A tyrosine on one of the target's helices lies at the heart of this binding site, offering a broad aromatic ring for packing and a hydroxyl for hydrogen bonding. The target is 50S ribosomal protein L29 from Candidatus Blackburnbacteria, and the binder is a nanobody (VHH). All structures and outcomes here come from computation, not from experiment.

Target sequence: MQELQKLSKEEKIKDLLQKREDTIAKIKELYKNFRGVSHENSSAEIKQVRIKVLEGFVDSLNKELISLGYTFKGRR

Starting nanobody: QVQLAESGGGLVQPGGSLRLSCSASGGTSYILEMGWYRQAPGKQRELVASIGDSLSDDTNYADSVKGRFTISRDNVEKRVYLEMNNLKPEDTAVYYCNAVAHAKDYWGQGTQVTVSS

Numbering runs sequentially along each chain and follows no antibody scheme. At the start, that tyrosine, target Tyr31, packs against binder Leu32 and Val100 and hydrogen-bonds with the backbone at His102 and Ala103. Binder Tyr30 covers a largely hydrophobic patch nearby, while Asp53, Asp58 and Lys78 form salt bridges with target Arg20, Lys28 and Asp59, respectively. Each round applies its substitutions to the best design so far.

## Round 1: Asp53 and His102

The substitutions p.Asp53Gln and p.His102Tyr are disfavored by the calculation. Neutral glutamine in CDR2 cannot keep the salt bridge to target Arg20, and tyrosine adds bulk where CDR3 meets target Tyr31, Lys52 and Glu55. Either could be responsible, but the variant has no reliable placement to inspect.

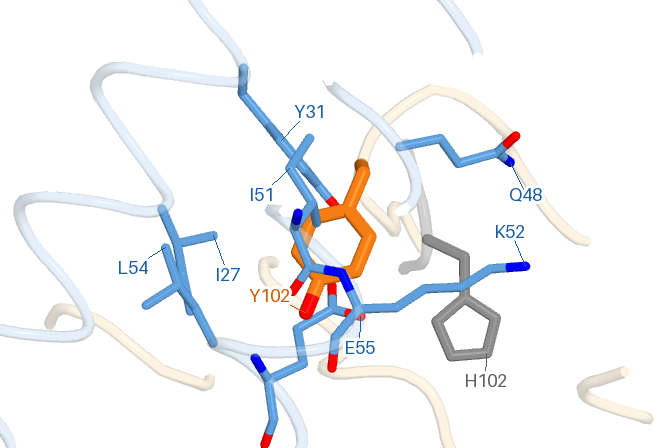
Binder p.His102Tyr, overlaid on the earlier pose near target Tyr31, Lys52 and Glu55, with the old side chain gray, the new one orange and target residues blue. The close-ups each come from a single predicted structure, whose polar contacts are dashed; the text follows the consensus of the predictions, so the two can differ.

## Round 2: Tyr30 and Ser54

With p.Tyr30Thr and p.Ser54Gly, predicted affinity falls. In CDR1, Tyr30 spans target Ile24, Ile27, Glu55 and Val58, a surface probably too wide for threonine. Glycine also removes the CDR2 side chain resting against target Arg75. The new contacts are uncertain, and the starting design is retained.

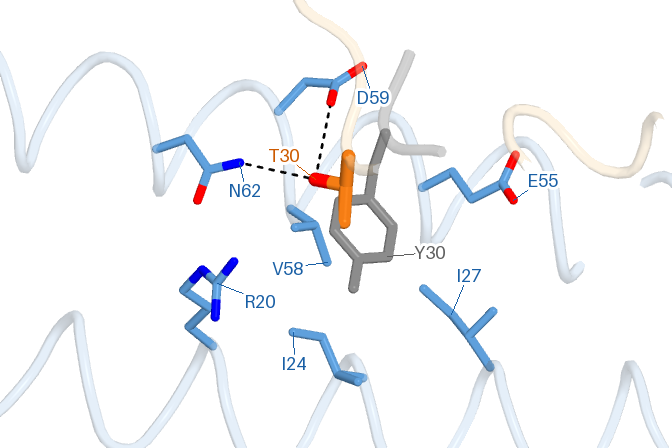
Binder p.Tyr30Thr beside target Ile24, Ile27, Glu55 and Val58.

## Round 3: Thr28 and Val100

Together, p.Thr28Gly and p.Val100Leu are predicted to improve binding. In CDR3, leucine keeps valine's packing against target Tyr31 and reaches on to Arg35, which also gains a salt bridge from binder Asp105. Position 28 in CDR1 only grazes target Asp59 before and after. Binder Lys78 loses its bridge to that aspartate, and His102 leaves target Lys52.

Leucine's longer reach is a plausible explanation, although glycine may also help CDR1 settle. Both substitutions are carried forward.

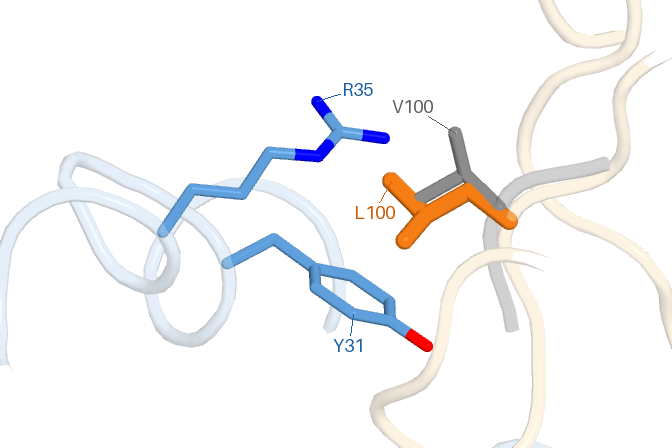
Binder p.Val100Leu with target Tyr31 and Arg35.

## Round 4: Tyr30 and Asp58

The variant carrying p.Tyr30Val and p.Asp58Tyr comes out far behind in the prediction. Valine is hydrophobic but much smaller than the ring covering target Ile24 and Ile27, and tyrosine at 58 removes the charge paired with target Lys28. Both losses may matter, though the model cannot settle on a bound arrangement.

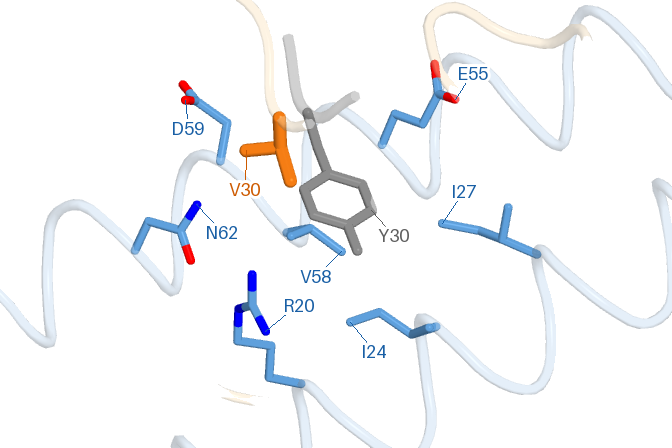
Binder p.Tyr30Val facing target Ile24, Ile27, Glu55 and Val58.

## Round 5: Gly28 and Leu100

Combining p.Gly28Ser with p.Leu100Val is computed to be unfavorable. Returning to valine presumably gives up the reach to target Arg35, while serine restricts the backbone more than glycine does. Since both positions change again and the resulting structure is uncertain, their contributions remain entangled.

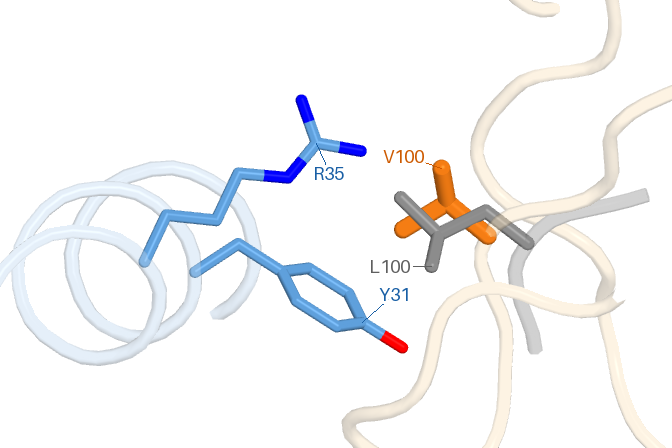
Binder p.Leu100Val near target Tyr31 and Arg35.

## Round 6: Ser56 and Ala101

Predicted affinity falls sharply with p.Ser56Tyr and p.Ala101Asn. Beforehand, Ser56 only brushes target Lys28, and Ala101 lightly touches target Tyr31 and Glu55. Such faint contacts do not explain the drop, and no dependable pose emerges. A small residue with little contact need not have room to grow.

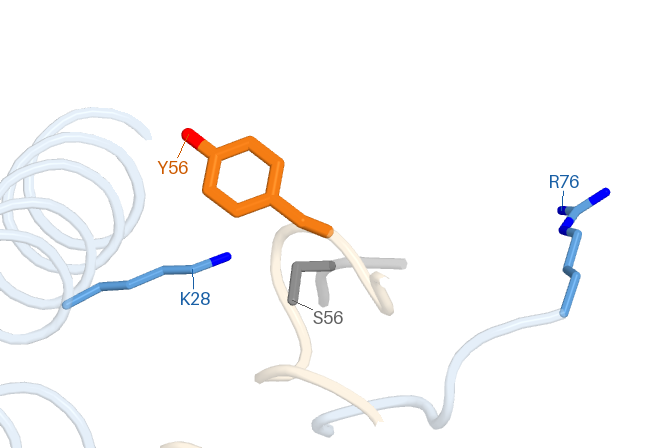
Binder p.Ser56Tyr with target Lys28 and Arg76.

## Round 7: Asp57 and Leu100

The pair p.Asp57Gln and p.Leu100Trp is strongly disfavored by the calculation. Asp57 has no consistent partner at this stage, whereas Leu100 fits against target Tyr31 and Arg35. Tryptophan's rigid indole may be too large there, an inference that the poorly defined complex cannot confirm.

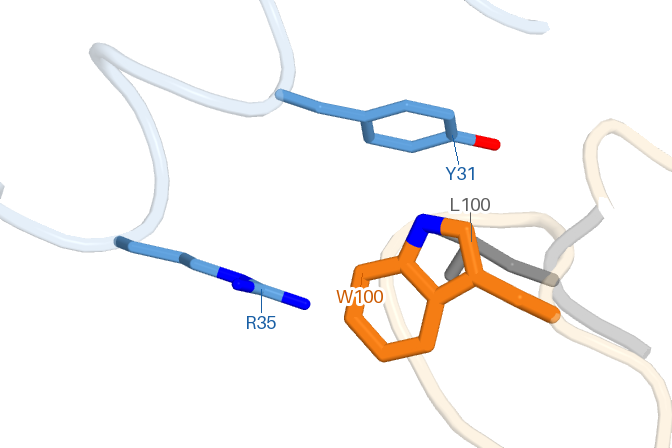
Binder p.Leu100Trp beside target Tyr31 and Arg35.

## Round 8: Leu55 and Ala101

Introducing p.Leu55Lys and p.Ala101Val is predicted to impair binding. Leu55 rests on target Phe72 in the best design so far, and lysine trades this hydrophobic contact for a glancing one with target Glu21. Valine at 101 engages the target as faintly as alanine does.

Next door, binder His102 gains packing against target Lys52 and Glu55 but loses its backbone hydrogen bond to Tyr31, and binder Asp53 leaves target Ile24. The losses apparently outweigh the gains.

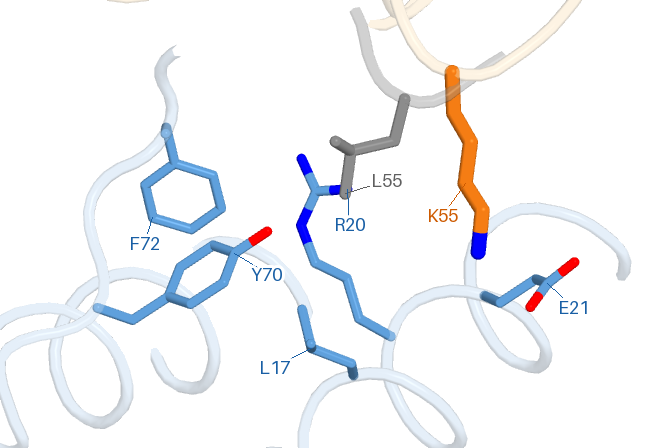
Binder p.Leu55Lys near target Arg20, Glu21 and Phe72.

## Round 9: Asp57 and Ala103

The substitutions p.Asp57Glu and p.Ala103Gln are computed to be highly unfavorable. The first preserves the charge of a residue with no regular target contact. The second puts a long polar side chain where alanine sits against target Gln48 and its backbone bonds to target Tyr31. Crowding is plausible, but the variant cannot be placed with confidence.

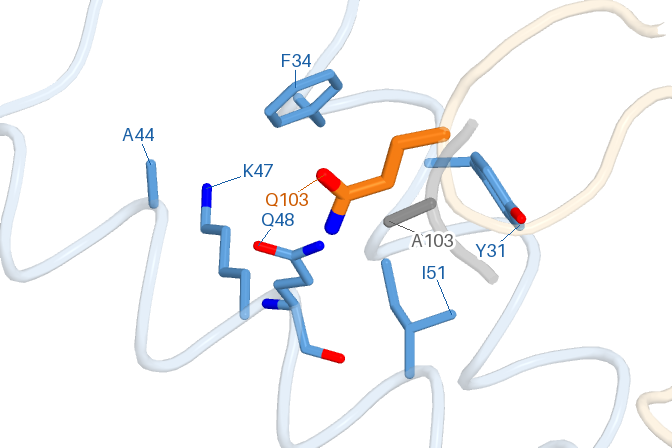
Binder p.Ala103Gln among target Tyr31, Phe34, Gln48 and Ile51.

## Round 10: Tyr30 and Ala101

With p.Tyr30Ala and p.Ala101Leu, the design comes out far behind in the prediction. Alanine strips away the ring lying across target Ile24, Ile27 and Val58, and leucine adds bulk near target Tyr31 and Glu55. Without a trustworthy structure, lost packing and crowding both remain possible causes.

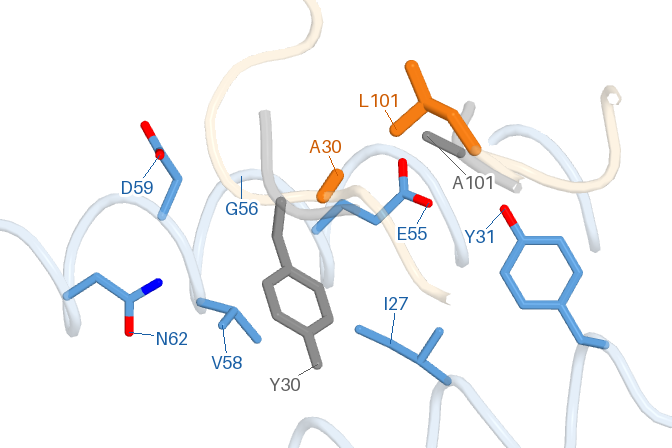
Binder p.Tyr30Ala and p.Ala101Leu, overlaid on the earlier pose near target Ile27, Tyr31, Glu55 and Val58.

## Round 11: Leu32 and Asp53

Predicted affinity rises sharply with p.Leu32Phe and p.Asp53Glu. Phenylalanine meets the same target residues as leucine, Ile27, Lys28 and Tyr31, but its flat ring may fill that surface more completely. Glutamate keeps the salt bridge to target Arg20 with a longer side chain, though the packing against Ile24 is gone.

CDR1 also gains hydrogen bonds, from binder Ser29 to target Asp59 and Asn62 and from the Tyr30 backbone to Asp59. Binder Asp58 loses its bridge to target Lys28. The pair seems to seat CDR1 better, although neither substitution can be credited alone. Both join Gly28 and Leu100 in the best design so far.

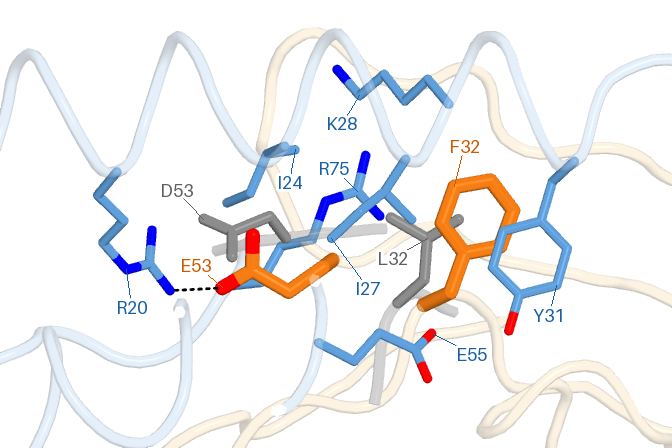
Binder p.Leu32Phe and p.Asp53Glu with target Arg20, Ile27, Lys28 and Tyr31.

## Round 12: Tyr30 and His102

Together, p.Tyr30Pro and p.His102Tyr are predicted to impair binding severely. Proline lacks both the aromatic ring and a backbone NH, which could cost the new hydrogen bond to target Asp59. Tyrosine at 102 may disturb backbone bonds to target Tyr31 and Glu55. The modelled complex is too uncertain to tell.

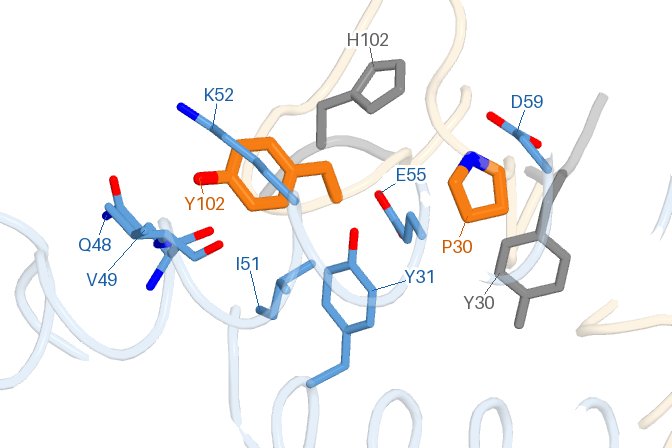
Binder p.His102Tyr and p.Tyr30Pro, overlaid on the earlier pose near target Tyr31, Lys52, Glu55 and Asp59.

## Round 13: Gly52 and Asp105

The combination of p.Gly52Leu and p.Asp105Glu is disfavored by the calculation. Leucine makes a new contact with target Lys28, and glutamate adds packing to the existing salt bridge with target Arg35, which binder Tyr37 now touches too.

However, binder Leu55 moves from target Arg76 to Glu21, binder Ser29 loses its bond to target Asn62, and Tyr30 loses contact with target Ile27. The added contacts may come at the cost of CDR1's fit.

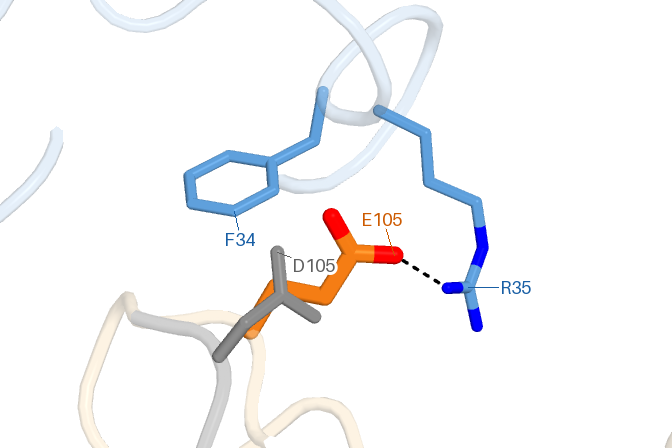
Binder p.Asp105Glu beside target Phe34 and Arg35.

## Round 14: Leu55 and Asp57

With p.Leu55Glu and p.Asp57Trp, predicted affinity is essentially unchanged. Asp57 by now forms a salt bridge with target Lys28, which tryptophan replaces with packing against Ile24 and Lys28. Glutamate at 55 only skims target Arg76, where leucine packs. These changes may cancel or may each matter little, and neither is kept.

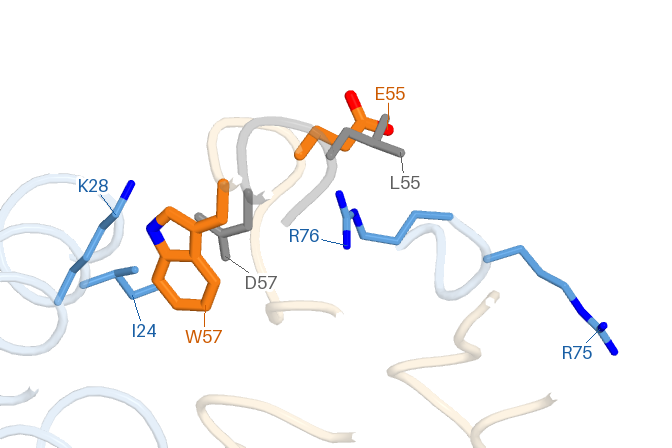
Binder p.Asp57Trp and p.Leu55Glu with target Ile24, Lys28, Arg75 and Arg76.

## Round 15: Tyr30 and Ala103

Pairing p.Tyr30Thr with p.Ala103Gly is computed to be strongly unfavorable. Threonine hydrogen-bonds to target Asp59 but reproduces none of tyrosine's packing. Glycine keeps the backbone bond to target Tyr31 while giving up alanine's contacts with target Phe34, Gln48 and Ile51.

The nanobody shifts, and its Ser29 loses the bonds to target Asp59 and Asn62. New contacts, including a bridge from binder Asp58 to target Lys28, evidently do not compensate.

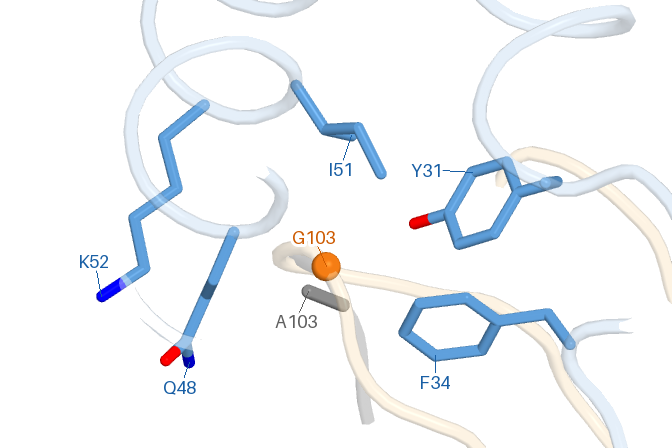
Binder p.Ala103Gly near target Tyr31, Phe34, Gln48 and Ile51.

## Round 16: Phe32 and Ala103

The variant with p.Phe32Leu and p.Ala103Gly comes out behind in the prediction. Leucine still meets target Lys28 and Tyr31 but no longer Ile27, and glycine again keeps only its backbone bond. Neighboring CDR3 residues gain contacts, while binder Ser29 loses target Asn62 and Leu55 loses target Arg76.

Because this round shares p.Ala103Gly with the previous one, its smaller drop suggests that threonine at 30 costs more than leucine at 32.

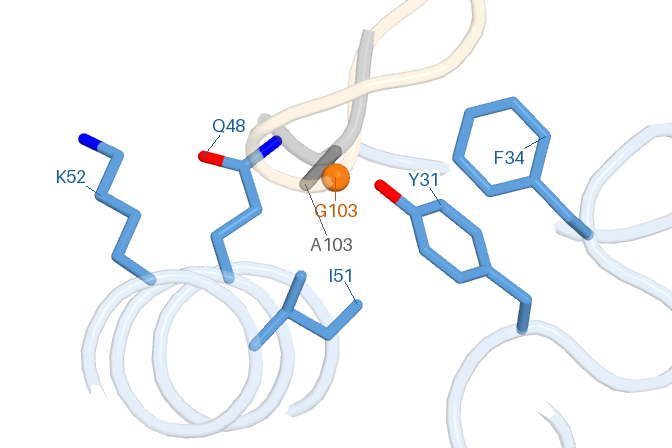
Binder p.Ala103Gly with target Tyr31, Phe34, Gln48, Ile51 and Lys52.

## Round 17: Tyr30 and Leu100

Predicted affinity falls steeply with p.Tyr30Thr and p.Leu100Val. Both shorten packing side chains, one facing the patch around target Ile24 and Val58, the other now resting on target Tyr31 and Phe34. CDR1 and CDR3 probably loosen together, although no convincing pose is found.

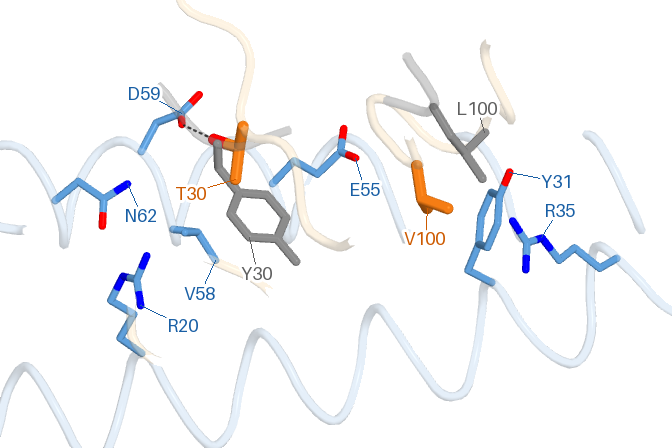
Binder p.Tyr30Thr and p.Leu100Val near target Tyr31, Arg35, Glu55 and Val58.

## What this target wants

The best design overall comes from round 11 and carries p.Thr28Gly, p.Leu32Phe, p.Asp53Glu and p.Val100Leu. It comes out far ahead of the start in the prediction, with an interface modelled at moderate confidence.

Final nanobody: QVQLAESGGGLVQPGGSLRLSCSASGGGSYIFEMGWYRQAPGKQRELVASIGESLSDDTNYADSVKGRFTISRDNVEKRVYLEMNNLKPEDTAVYYCNALAHAKDYWGQGTQVTVSS

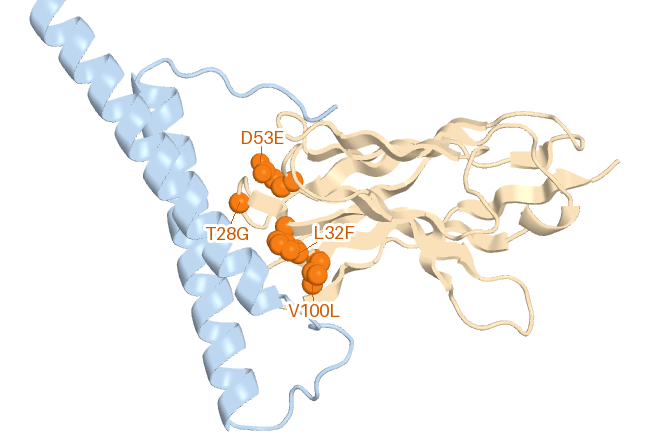
The final complex, with the target pale blue, the binder pale orange and side chains that differ from the start as orange spheres.

The predictions favor aromatic residues in CDR1: Tyr30 across target Ile24, Ile27, Glu55 and Val58, and Phe32 against target Ile27, Lys28 and Tyr31, supported by hydrogen bonds from binder Ser29. In CDR3 they favor a medium-sized hydrophobic residue, leucine, at 100 and alanines at 101 and 103, with the backbone of His102 and Ala103 bonding to target Tyr31. Around this core, acidic side chains meet the target's positive charges: Glu53 pairs with target Arg20, and Glu33 and Asp105 with target Arg35. Binder positions 55 and 57 appear to tolerate some variation.

Since substitutions come in pairs, these preferences are inferences. Every variant that replaces binder Tyr30 is disfavored, as are those that enlarge Gly52, Ser56 or Ala101, change the size of Leu100 or Ala103, or put tyrosine at 102. Overall, the predictions favor modest extensions that keep a side chain's chemical character while preserving the CDR1 packing and the backbone bonds around target Tyr31.